# Reading a nanobody interface on a STAS domain

A glutamate sits on a strand beside a patch of valine, leucine and phenylalanine, placing a negative charge next to a greasy surface. This site belongs to the target, a STAS domain-containing protein from Rhodococcus, and the binder is a nanobody. All structures and binding changes here are computed, with none measured experimentally.

Target sequence: MTVSDFTDVRSTAPARRHSIGIESYSPDLTVVRAVGELDMSARADLVNALDGALRGNAVVLLDLSAVDFMYSGAASVIVDAVERSDGRVEVFAPTRPARRVLDAVGASFIGEDPSAR

Starting nanobody: QVQLVESGGGLVQPGGSLRLSCAASGIIYGPNYMGWYRQAPGKQRELVARSSRRGSTYYADSVKGRFTISRDNDKSTVYLQMNSLKPEDTAVYYCNIIGMLLDSGEPLNSWGQGTQVTVSS

A model of the two together, with the target as the first chain:
């Protein structure tokens, strides 16, 4: 069973408010891009994307620049991935919504945007 | 387009030390890793050491305890302190940056021209 959004033939649920993609640019570099609202419905997609990206030996850049909202559980998934990756995951979180939640879960150095200009 | 300039290579006797430097052509904003690869004649290029912008480090087993990577983010510069050098460390050492360009969201993967390190017994 592949992971999918709610695109079945007969859908009565609202469309998902997020998307999470994995982009392998080279043997050394994978980018995981999250877009939209990372609520509880995004947890499994986020776990799967980060686990998939970490399967190889590439560094993983997690791009949260298009994230409008992030619940604390998503931040915990990100913190866990950073910690278990032994330095292979770097997080780009230039927006306030993502940064505030990462700060609130005690991960103030994860997602810091050094280019805040 | 990021240009990387390595320096600090040279000829040294076994047991000696060298310090490599690599400066980027500007401040690199966004998530990135800077690191060193090396390539000996007839061999494939191999990762030696890598440092994230936040200071997380990786070392190949063959250099652990002898080499130290460090960064000066204000100067967009990475350093490799190489101690207790051995003939098998002889190689061209290449600086590399892997990251994401802030303005475009495009991946960044740039290489320097290389600097020769020769450890002669």
């Amino acid at each position: 069973m592949t992971v999918s959004d709610f695109t079945d033939v007969r859908s009565t649920a609202p469309a998902r408010r997020h998307s999470i993609g994995i982009e392998s640019y080279s043997p050394d570099l994978t980018v995981v891009r999250a877009v939209g609202e990372l609520d509880m419905s995004a947890r499994a997609d986020l776990v799967n994307a980060l686990d998939g990206a970490l399967r190889g030996n590439a560094v993983v850049l997690l791009d949260l620049s298009a994230v409008d909202f992030m619940y604390s559980g998503a931040a915990s998934v990100i913190v866990d991935a950073v910690e278990r990756s032994d330095g292979r995951v770097e997080v780009f979180a230039p927006t306030r919504p993502a940064r505030r939640v990462l700060d609130a879960v005690g991960a103030s150095f994860i997602g810091e945007d050094p280019s805040a200009r | 387009q990021v240009q990387l300039v390595e320096s600090g290579g040279g000829l040294v006797q076994p047991g000696g030390s060298l310090r490599l430097s690599c400066a980027a052509s500007g401040i690199i904003y966004g998530p990135n890793y800077m690191g060193w690869y090396r390539q000996a004649p007839g061999k494939q290029r191999e990762l030696v050491a890598r440092s994230s912008r936040r200071g997380s480090t990786y070392y190949a087993d063959s250099v652990k305890g002898r080499f130290t990577i460090s960064r000066d983010n204000d100067k967009s510069t990475v350093y490799l302190q190489m101690n207790s050098l051995k003939p098998e460390d002889t190689a061209v050492y290449y600086c590399n940056i892997i990251g994401m360009l802030l303005d475009s969201g495009e991946p960044l993967n740039s290489w320097g021209q290389g600097t020769q390190v020769t450890v002669s017994s």

Numbering is sequential along each chain rather than by an antibody scheme. Every mutation is made in the parent, the best nanobody so far.

## 1. Position 53

Arg53 in CDR2 only grazes target Glu90 and Pro114. What follows from changing arginine 53 to leucine?

The mutant is predicted to bind worse and is dropped. It has no reliable pose, so contacts cannot explain the loss.

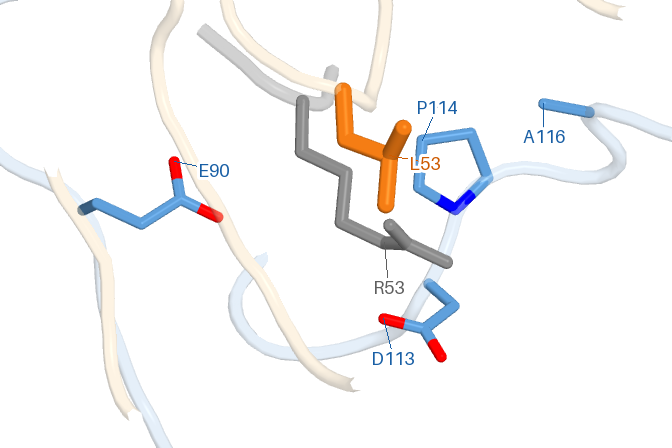
Arginine 53 to leucine near target Glu90 and Pro114, with the old side chain gray, the new one orange and target residues blue. In every panel, a dashed line is a polar contact in that particular model; only those that persist from model to model count as bonds in the text.

## 2. Position 33

Tyr33 in CDR1 rests on target Val59, Leu61, Gly87, Arg88 and Glu90, and hydrogen-bonds to the backbone of Gly87, Arg88 and Val89. What does tyrosine 33 to phenylalanine do?

The modelled interaction gets stronger, making this the new parent. The ring keeps most of its packing and adds target Val89, while binder Ser52 and the backbones of Arg53 and Arg54 gain hydrogen bonds to target Glu90. Removing the hydroxyl may let CDR2 settle against the strand.

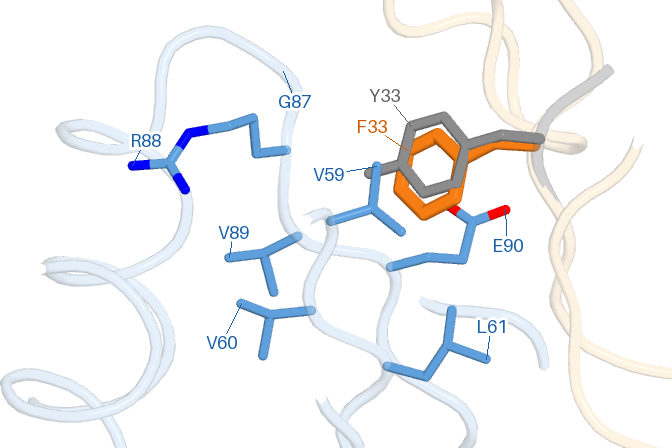
Tyrosine 33 to phenylalanine beside target Val59, Leu61 and Gly87 through Glu90.

## 3. Position 107

Pro107 in CDR3 lies against target Tyr25. How does proline 107 to aspartate fare?

Predicted binding weakens, and the parent stays. Aspartate merely brushes target Tyr25 and Leu29, and binder Gly105 loses its backbone hydrogen bond to target Arg33. Proline probably supplies both a nonpolar surface and a useful loop shape.

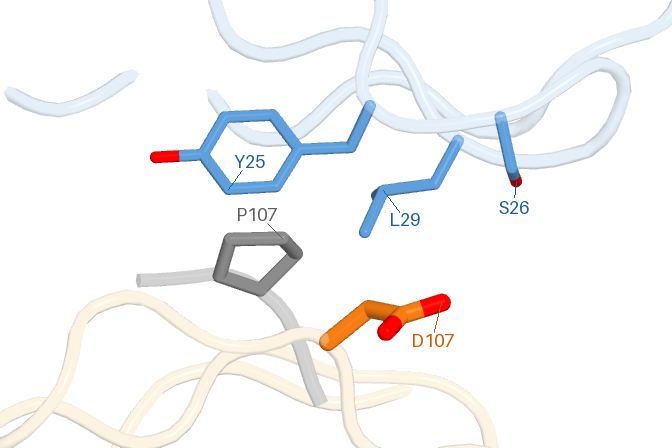
Proline 107 to aspartate near target Tyr25, Ser26 and Leu29.

## 4. Position 54

Arg54 in CDR2 touches target Glu90, Phe109 and Ile110, with hydrogen bonds to Glu90, Ser108 and the Phe109 backbone. What about arginine 54 to glutamate?

This mutant is predicted to bind worse and is set aside. The arginine's contacts give way to a negative charge near target Glu90, a plausible cost in this parent.

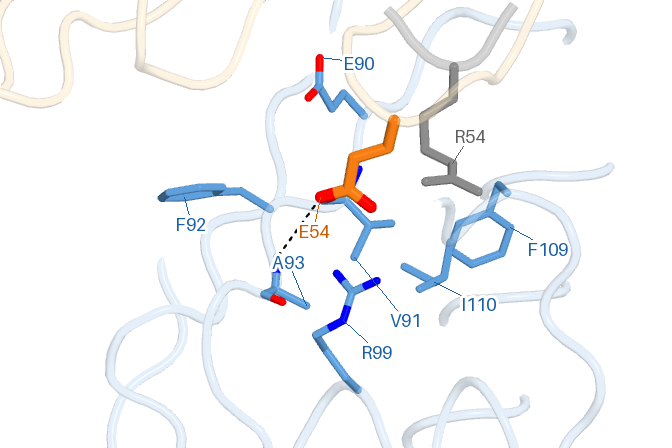
Arginine 54 to glutamate near target Glu90, Phe109 and Ile110.

## 5. Positions 52 and 105

Ser52 in CDR2 hydrogen-bonds to target Glu90, and the backbone of Gly105 in CDR3 to target Arg33. What comes of serine 52 to asparagine with glycine 105 to asparagine?

The pair is predicted to bind better, and both mutations carry forward. Asn52 keeps its bond and also reaches the target's Gly87 backbone. Asn105 keeps its own, adding a hydrogen bond to target Ser65 and packing on Phe92. Either amide could be responsible.

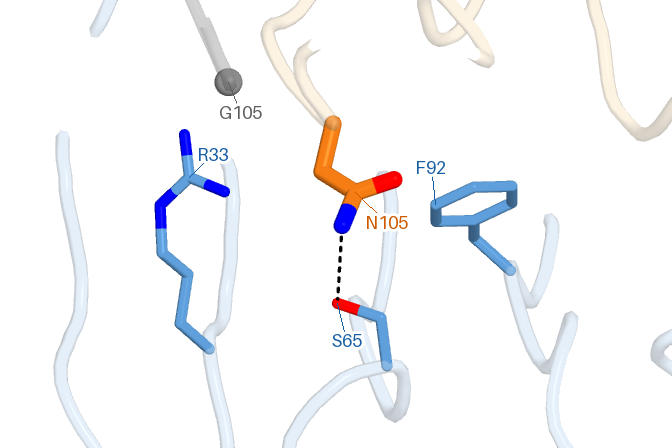
Glycine 105 to asparagine among target Arg33, Ser65 and Phe92.

## 6. Position 52

Binder Asn52 hydrogen-bonds to target Glu90 and the Gly87 backbone. What is the effect of asparagine 52 to leucine?

The modelled interaction gets much weaker, so asparagine stays. Leucine touches target Glu90 but makes neither bond, and binder Arg50 loses contact with target Val59. Though similar in size to asparagine, leucine probably leaves these polar partners unsatisfied.

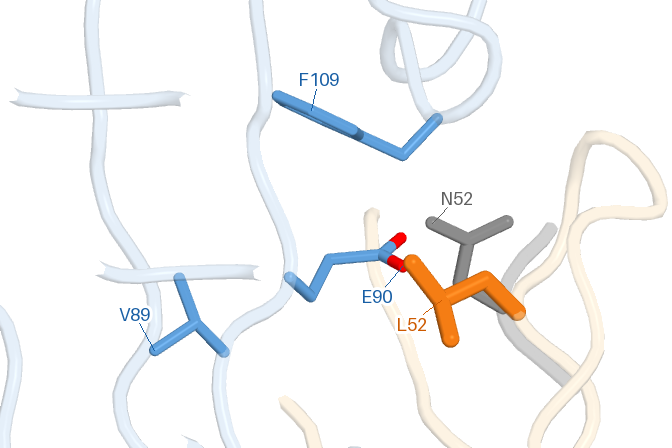
Asparagine 52 to leucine near target Val89, Glu90 and Phe109, with the old binder laid onto the new pose.

## 7. Positions 52 and 102

Binder Asn52 links target Gly87 and Glu90, while Leu102 in CDR3 leans on target Phe92. How does asparagine 52 to histidine fare with leucine 102 to tryptophan?

The mutant is predicted to bind far worse, and neither mutation is kept. Tryptophan extends its packing to target Asp113 and Pro114. Histidine bonds to target Glu90 but not Gly87, and binder Arg54 loses a salt bridge to Glu90. Disruption of CDR2 may outweigh the added packing, though the blame cannot be divided.

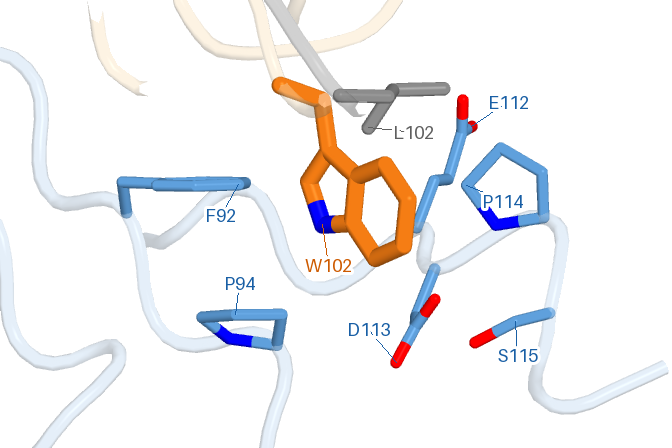
Leucine 102 to tryptophan near target Phe92, Asp113 and Pro114.

## 8. Position 53

Binder Arg53 now skims target Glu90 and Arg117. What happens with arginine 53 to serine?

Predicted binding improves, and the mutant becomes the parent. The Ser53 backbone hydrogen-bonds to target Glu90, although binder Asn52 loses its bond there, and binder Ile98 gains contact with target Leu61. A small polar residue may seat this turn more easily.

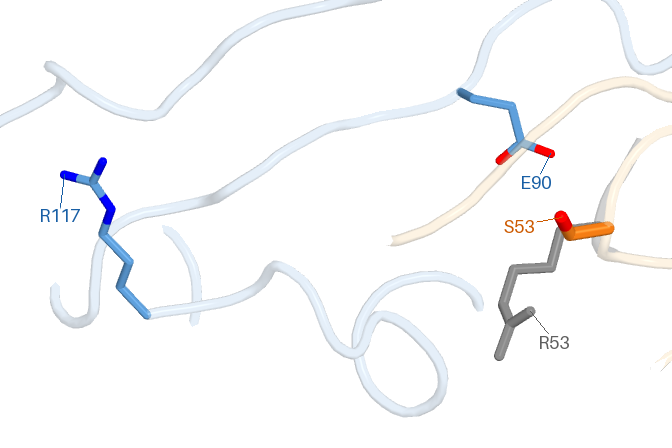
Arginine 53 to serine near target Glu90 and Arg117.

## 9. Position 33

Binder Phe33 covers target Val59, Leu61, Arg88, Val89 and Glu90. What does phenylalanine 33 to tyrosine do in this parent?

The modelled interaction becomes far weaker, and phenylalanine stays. The hydroxyl bonds to the target backbone from Gly87 to Glu90, but binder Asn52 and Arg54 lose their bonds to Gly87 and Val89, respectively. Tyrosine seems to compete with CDR2 for the same backbone.

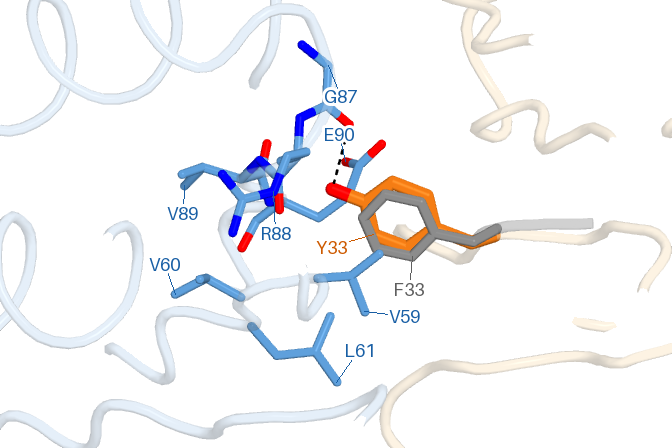
Phenylalanine 33 to tyrosine beside target Val59, Leu61 and Gly87 through Glu90.

## 10. Positions 52 and 54

Binder Asn52 bonds to the target's Gly87 backbone. Binder Arg54 bonds to the Val89 backbone, forms a salt bridge with Glu90 and touches Phe109. What follows from asparagine 52 to tyrosine with arginine 54 to glutamate?

This pair is predicted to bind much worse and is discarded. No dependable pose emerges, so the loss cannot be traced to either residue's contacts.

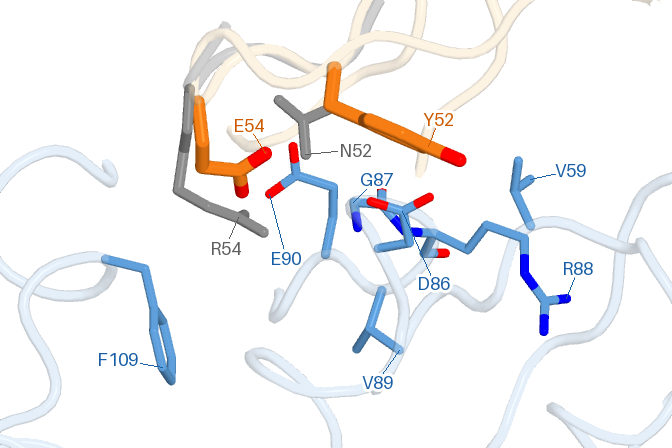
Asparagine 52 to tyrosine and arginine 54 to glutamate near target Gly87 through Glu90, with the mutant laid onto the parent's pose.

## 11. Position 105

Binder Asn105 hydrogen-bonds to target Ser65 and, through its backbone, to Arg33. What about asparagine 105 to glycine?

Predicted binding is about the same, and the parent is retained. Glycine keeps the backbone bond, so the bond to target Ser65 appears dispensable. This suggests that Asn52 drove the gain in mutant 5, although the parent has since changed.

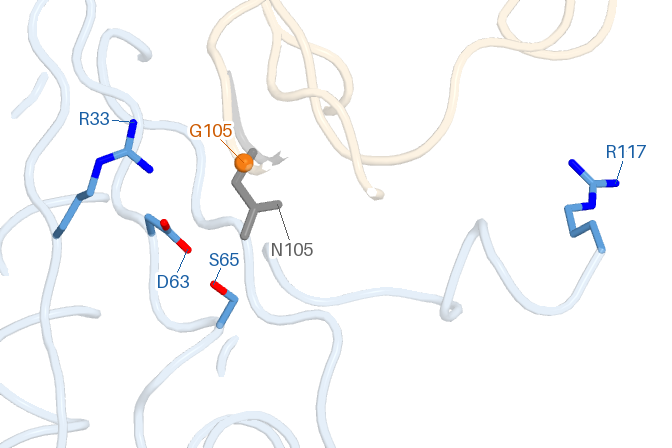
Asparagine 105 to glycine near target Arg33, Asp63 and Ser65.

## 12. Positions 33 and 53

Binder Phe33 sits over target Val59, Leu61 and Arg88 through Glu90, and the binder's Ser53 backbone bonds to Glu90. What comes of phenylalanine 33 to tyrosine with serine 53 to methionine?

The modelled interaction weakens sharply, and both are dropped. Methionine touches target Pro114, but the backbone bond is gone. Tyrosine again takes the target backbone as binder Asn52 and Arg54 lose it. Tyrosine alone produced a large loss in mutant 9, so methionine's share is unknown.

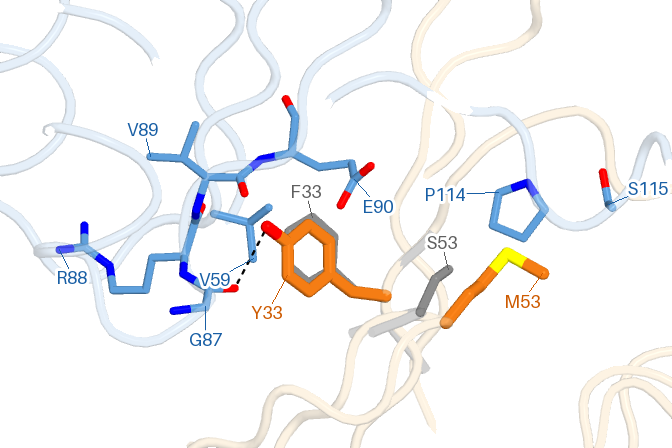
Phenylalanine 33 to tyrosine and serine 53 to methionine near target Val59, Gly87 through Glu90, and Pro114.

## 13. Position 29

Tyr29 in CDR1 makes only glancing contact with target Phe92. What is the effect of tyrosine 29 to valine?

Predicted binding hardly changes, and the parent stays. Valine finds no lasting partner, suggesting that this position lies outside the working interface.

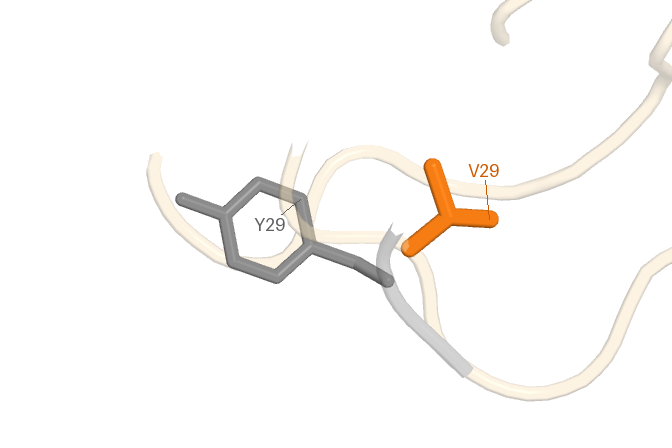
Tyrosine 29 to valine, with no target residue close enough to draw.

## 14. Positions 54 and 102

Binder Arg54 engages target Val89, Glu90 and Phe109, while binder Leu102 now touches target Ser115. How does arginine 54 to glutamate fare with leucine 102 to lysine?

The mutant is predicted to bind about as well as the parent, which remains in place. Glutamate keeps contact with target Phe109 despite lying near Glu90, and lysine has no steady partner. The contacts do not explain the contrast with mutant 4. The different parent or the lysine may offset the charge reversal.

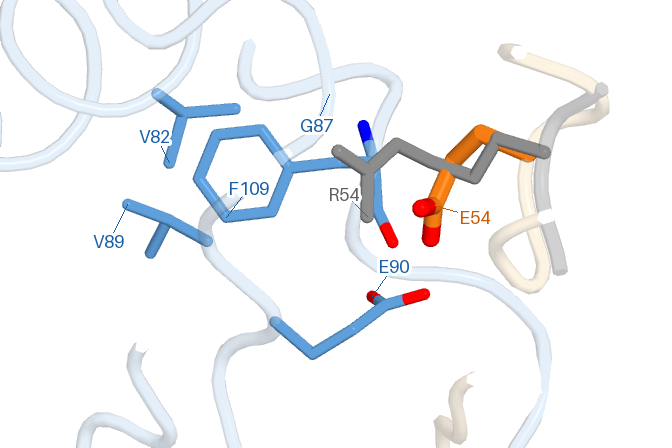
Arginine 54 to glutamate near target Val89, Glu90 and Phe109.

## 15. Position 52

Binder Asn52 bonds to the target's Gly87 backbone and rests against Glu90. What does asparagine 52 to tyrosine do alone?

The modelled interaction gets far weaker, so the mutation is rejected. Tyrosine lies on target Gly87 and Arg88 without the hydrogen bond, and binder Phe33 loses contact with target Arg88 and Val89. The bulky ring probably crowds its neighbor, and could by itself account for mutant 10.

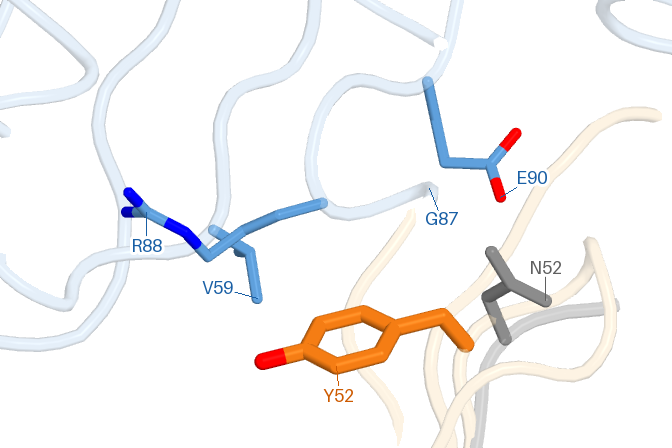
Asparagine 52 to tyrosine near target Val59, Gly87, Arg88 and Glu90.

## 16. Position 99

Gly99 in CDR3 just brushes target Leu61. What happens with glycine 99 to methionine?

The mutant is predicted to bind better and becomes the parent. Methionine also scarcely reaches target Leu61, but binder Tyr37 gains contact with target Asp28, and binder Asn105 with target Phe92. The benefit may be indirect, perhaps from a steadier CDR3.

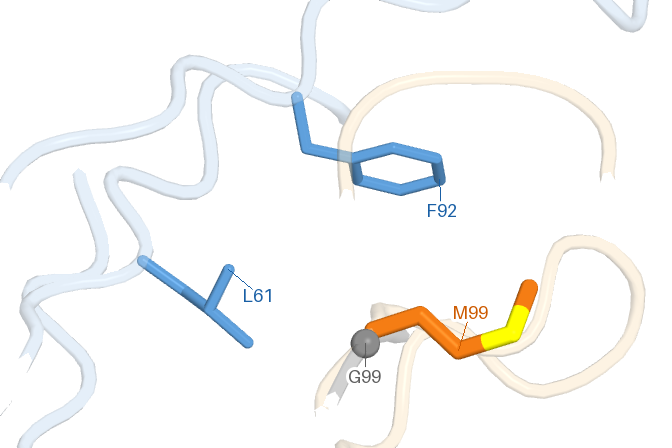
Glycine 99 to methionine near target Leu61 and Phe92.

## 17. Position 33

Binder Phe33 still packs against target Val59, Leu61 and Arg88 through Glu90. What follows from phenylalanine 33 to lysine?

Predicted binding falls steeply, and the parent stands. Lysine touches only target Glu90, and the pose shifts, with binder Arg50 leaving target Val59 to bond to the Gly87 backbone. A positive charge apparently cannot replace the ring's nonpolar packing.

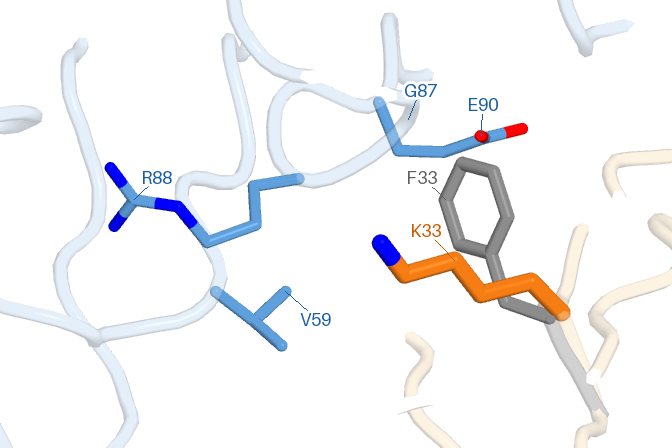
Phenylalanine 33 to lysine near target Val59, Gly87, Arg88 and Glu90, with the old binder laid onto the new pose.

## 18. Position 29

Binder Tyr29 has no persistent target contact in this parent. What about tyrosine 29 to lysine?

The modelled interaction is essentially unchanged, and tyrosine stays. Like valine, lysine finds no stable partner, which fits a peripheral position.

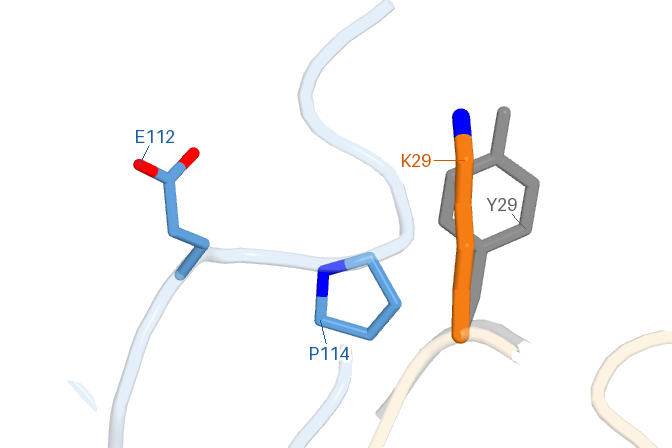
Tyrosine 29 to lysine near target Glu112 and Pro114.

## The resulting nanobody

The best design is mutant 16, carrying Phe33, Asn52, Ser53, Met99 and Asn105. It has a confidently modelled interface and is predicted to bind far better than the start.

Final nanobody: QVQLVESGGGLVQPGGSLRLSCAASGIIYGPNFMGWYRQAPGKQRELVARSNSRGSTYYADSVKGRFTISRDNDKSTVYLQMNSLKPEDTAVYYCNIIMMLLDSNEPLNSWGQGTQVTVSS

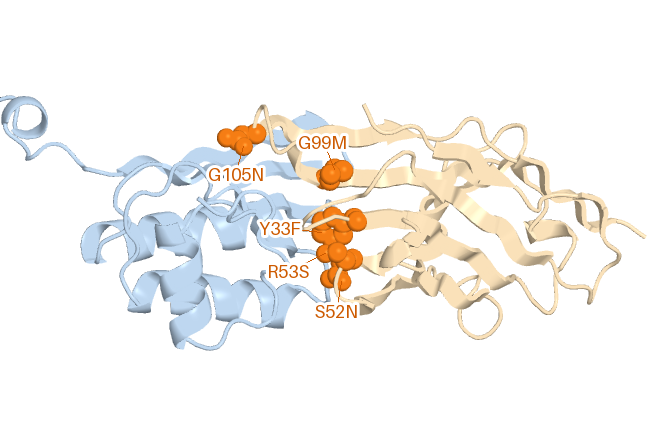
The final complex, with the target pale blue, the binder pale orange and the side chains that differ from the start as orange spheres.

## What the target wants

The predictions favor phenylalanine at binder position 33, covering target Val59 and Leu61 while leaving the nearby backbone free for CDR2. That loop does best with compact polar residues: Asn52 bonding to target Gly87, and Ser53 to target Glu90. Binder Arg54 complements Glu90, although reversing its charge is not always costly.

In CDR3, the favored design lays Ile98, Met100 and Leu102 across target Leu29, Val59, Leu61 and Phe92, with Pro107 against target Tyr25. Methionine is preferred to glycine at binder position 99, while position 29 and the side chain at 105 appear to matter little.

The predictions argue against tyrosine or lysine at binder position 33, greasy or bulky residues at 52, leucine at 53 and aspartate at 107. They also disfavor adding a hydrogen bond that takes a partner from a neighboring binder residue.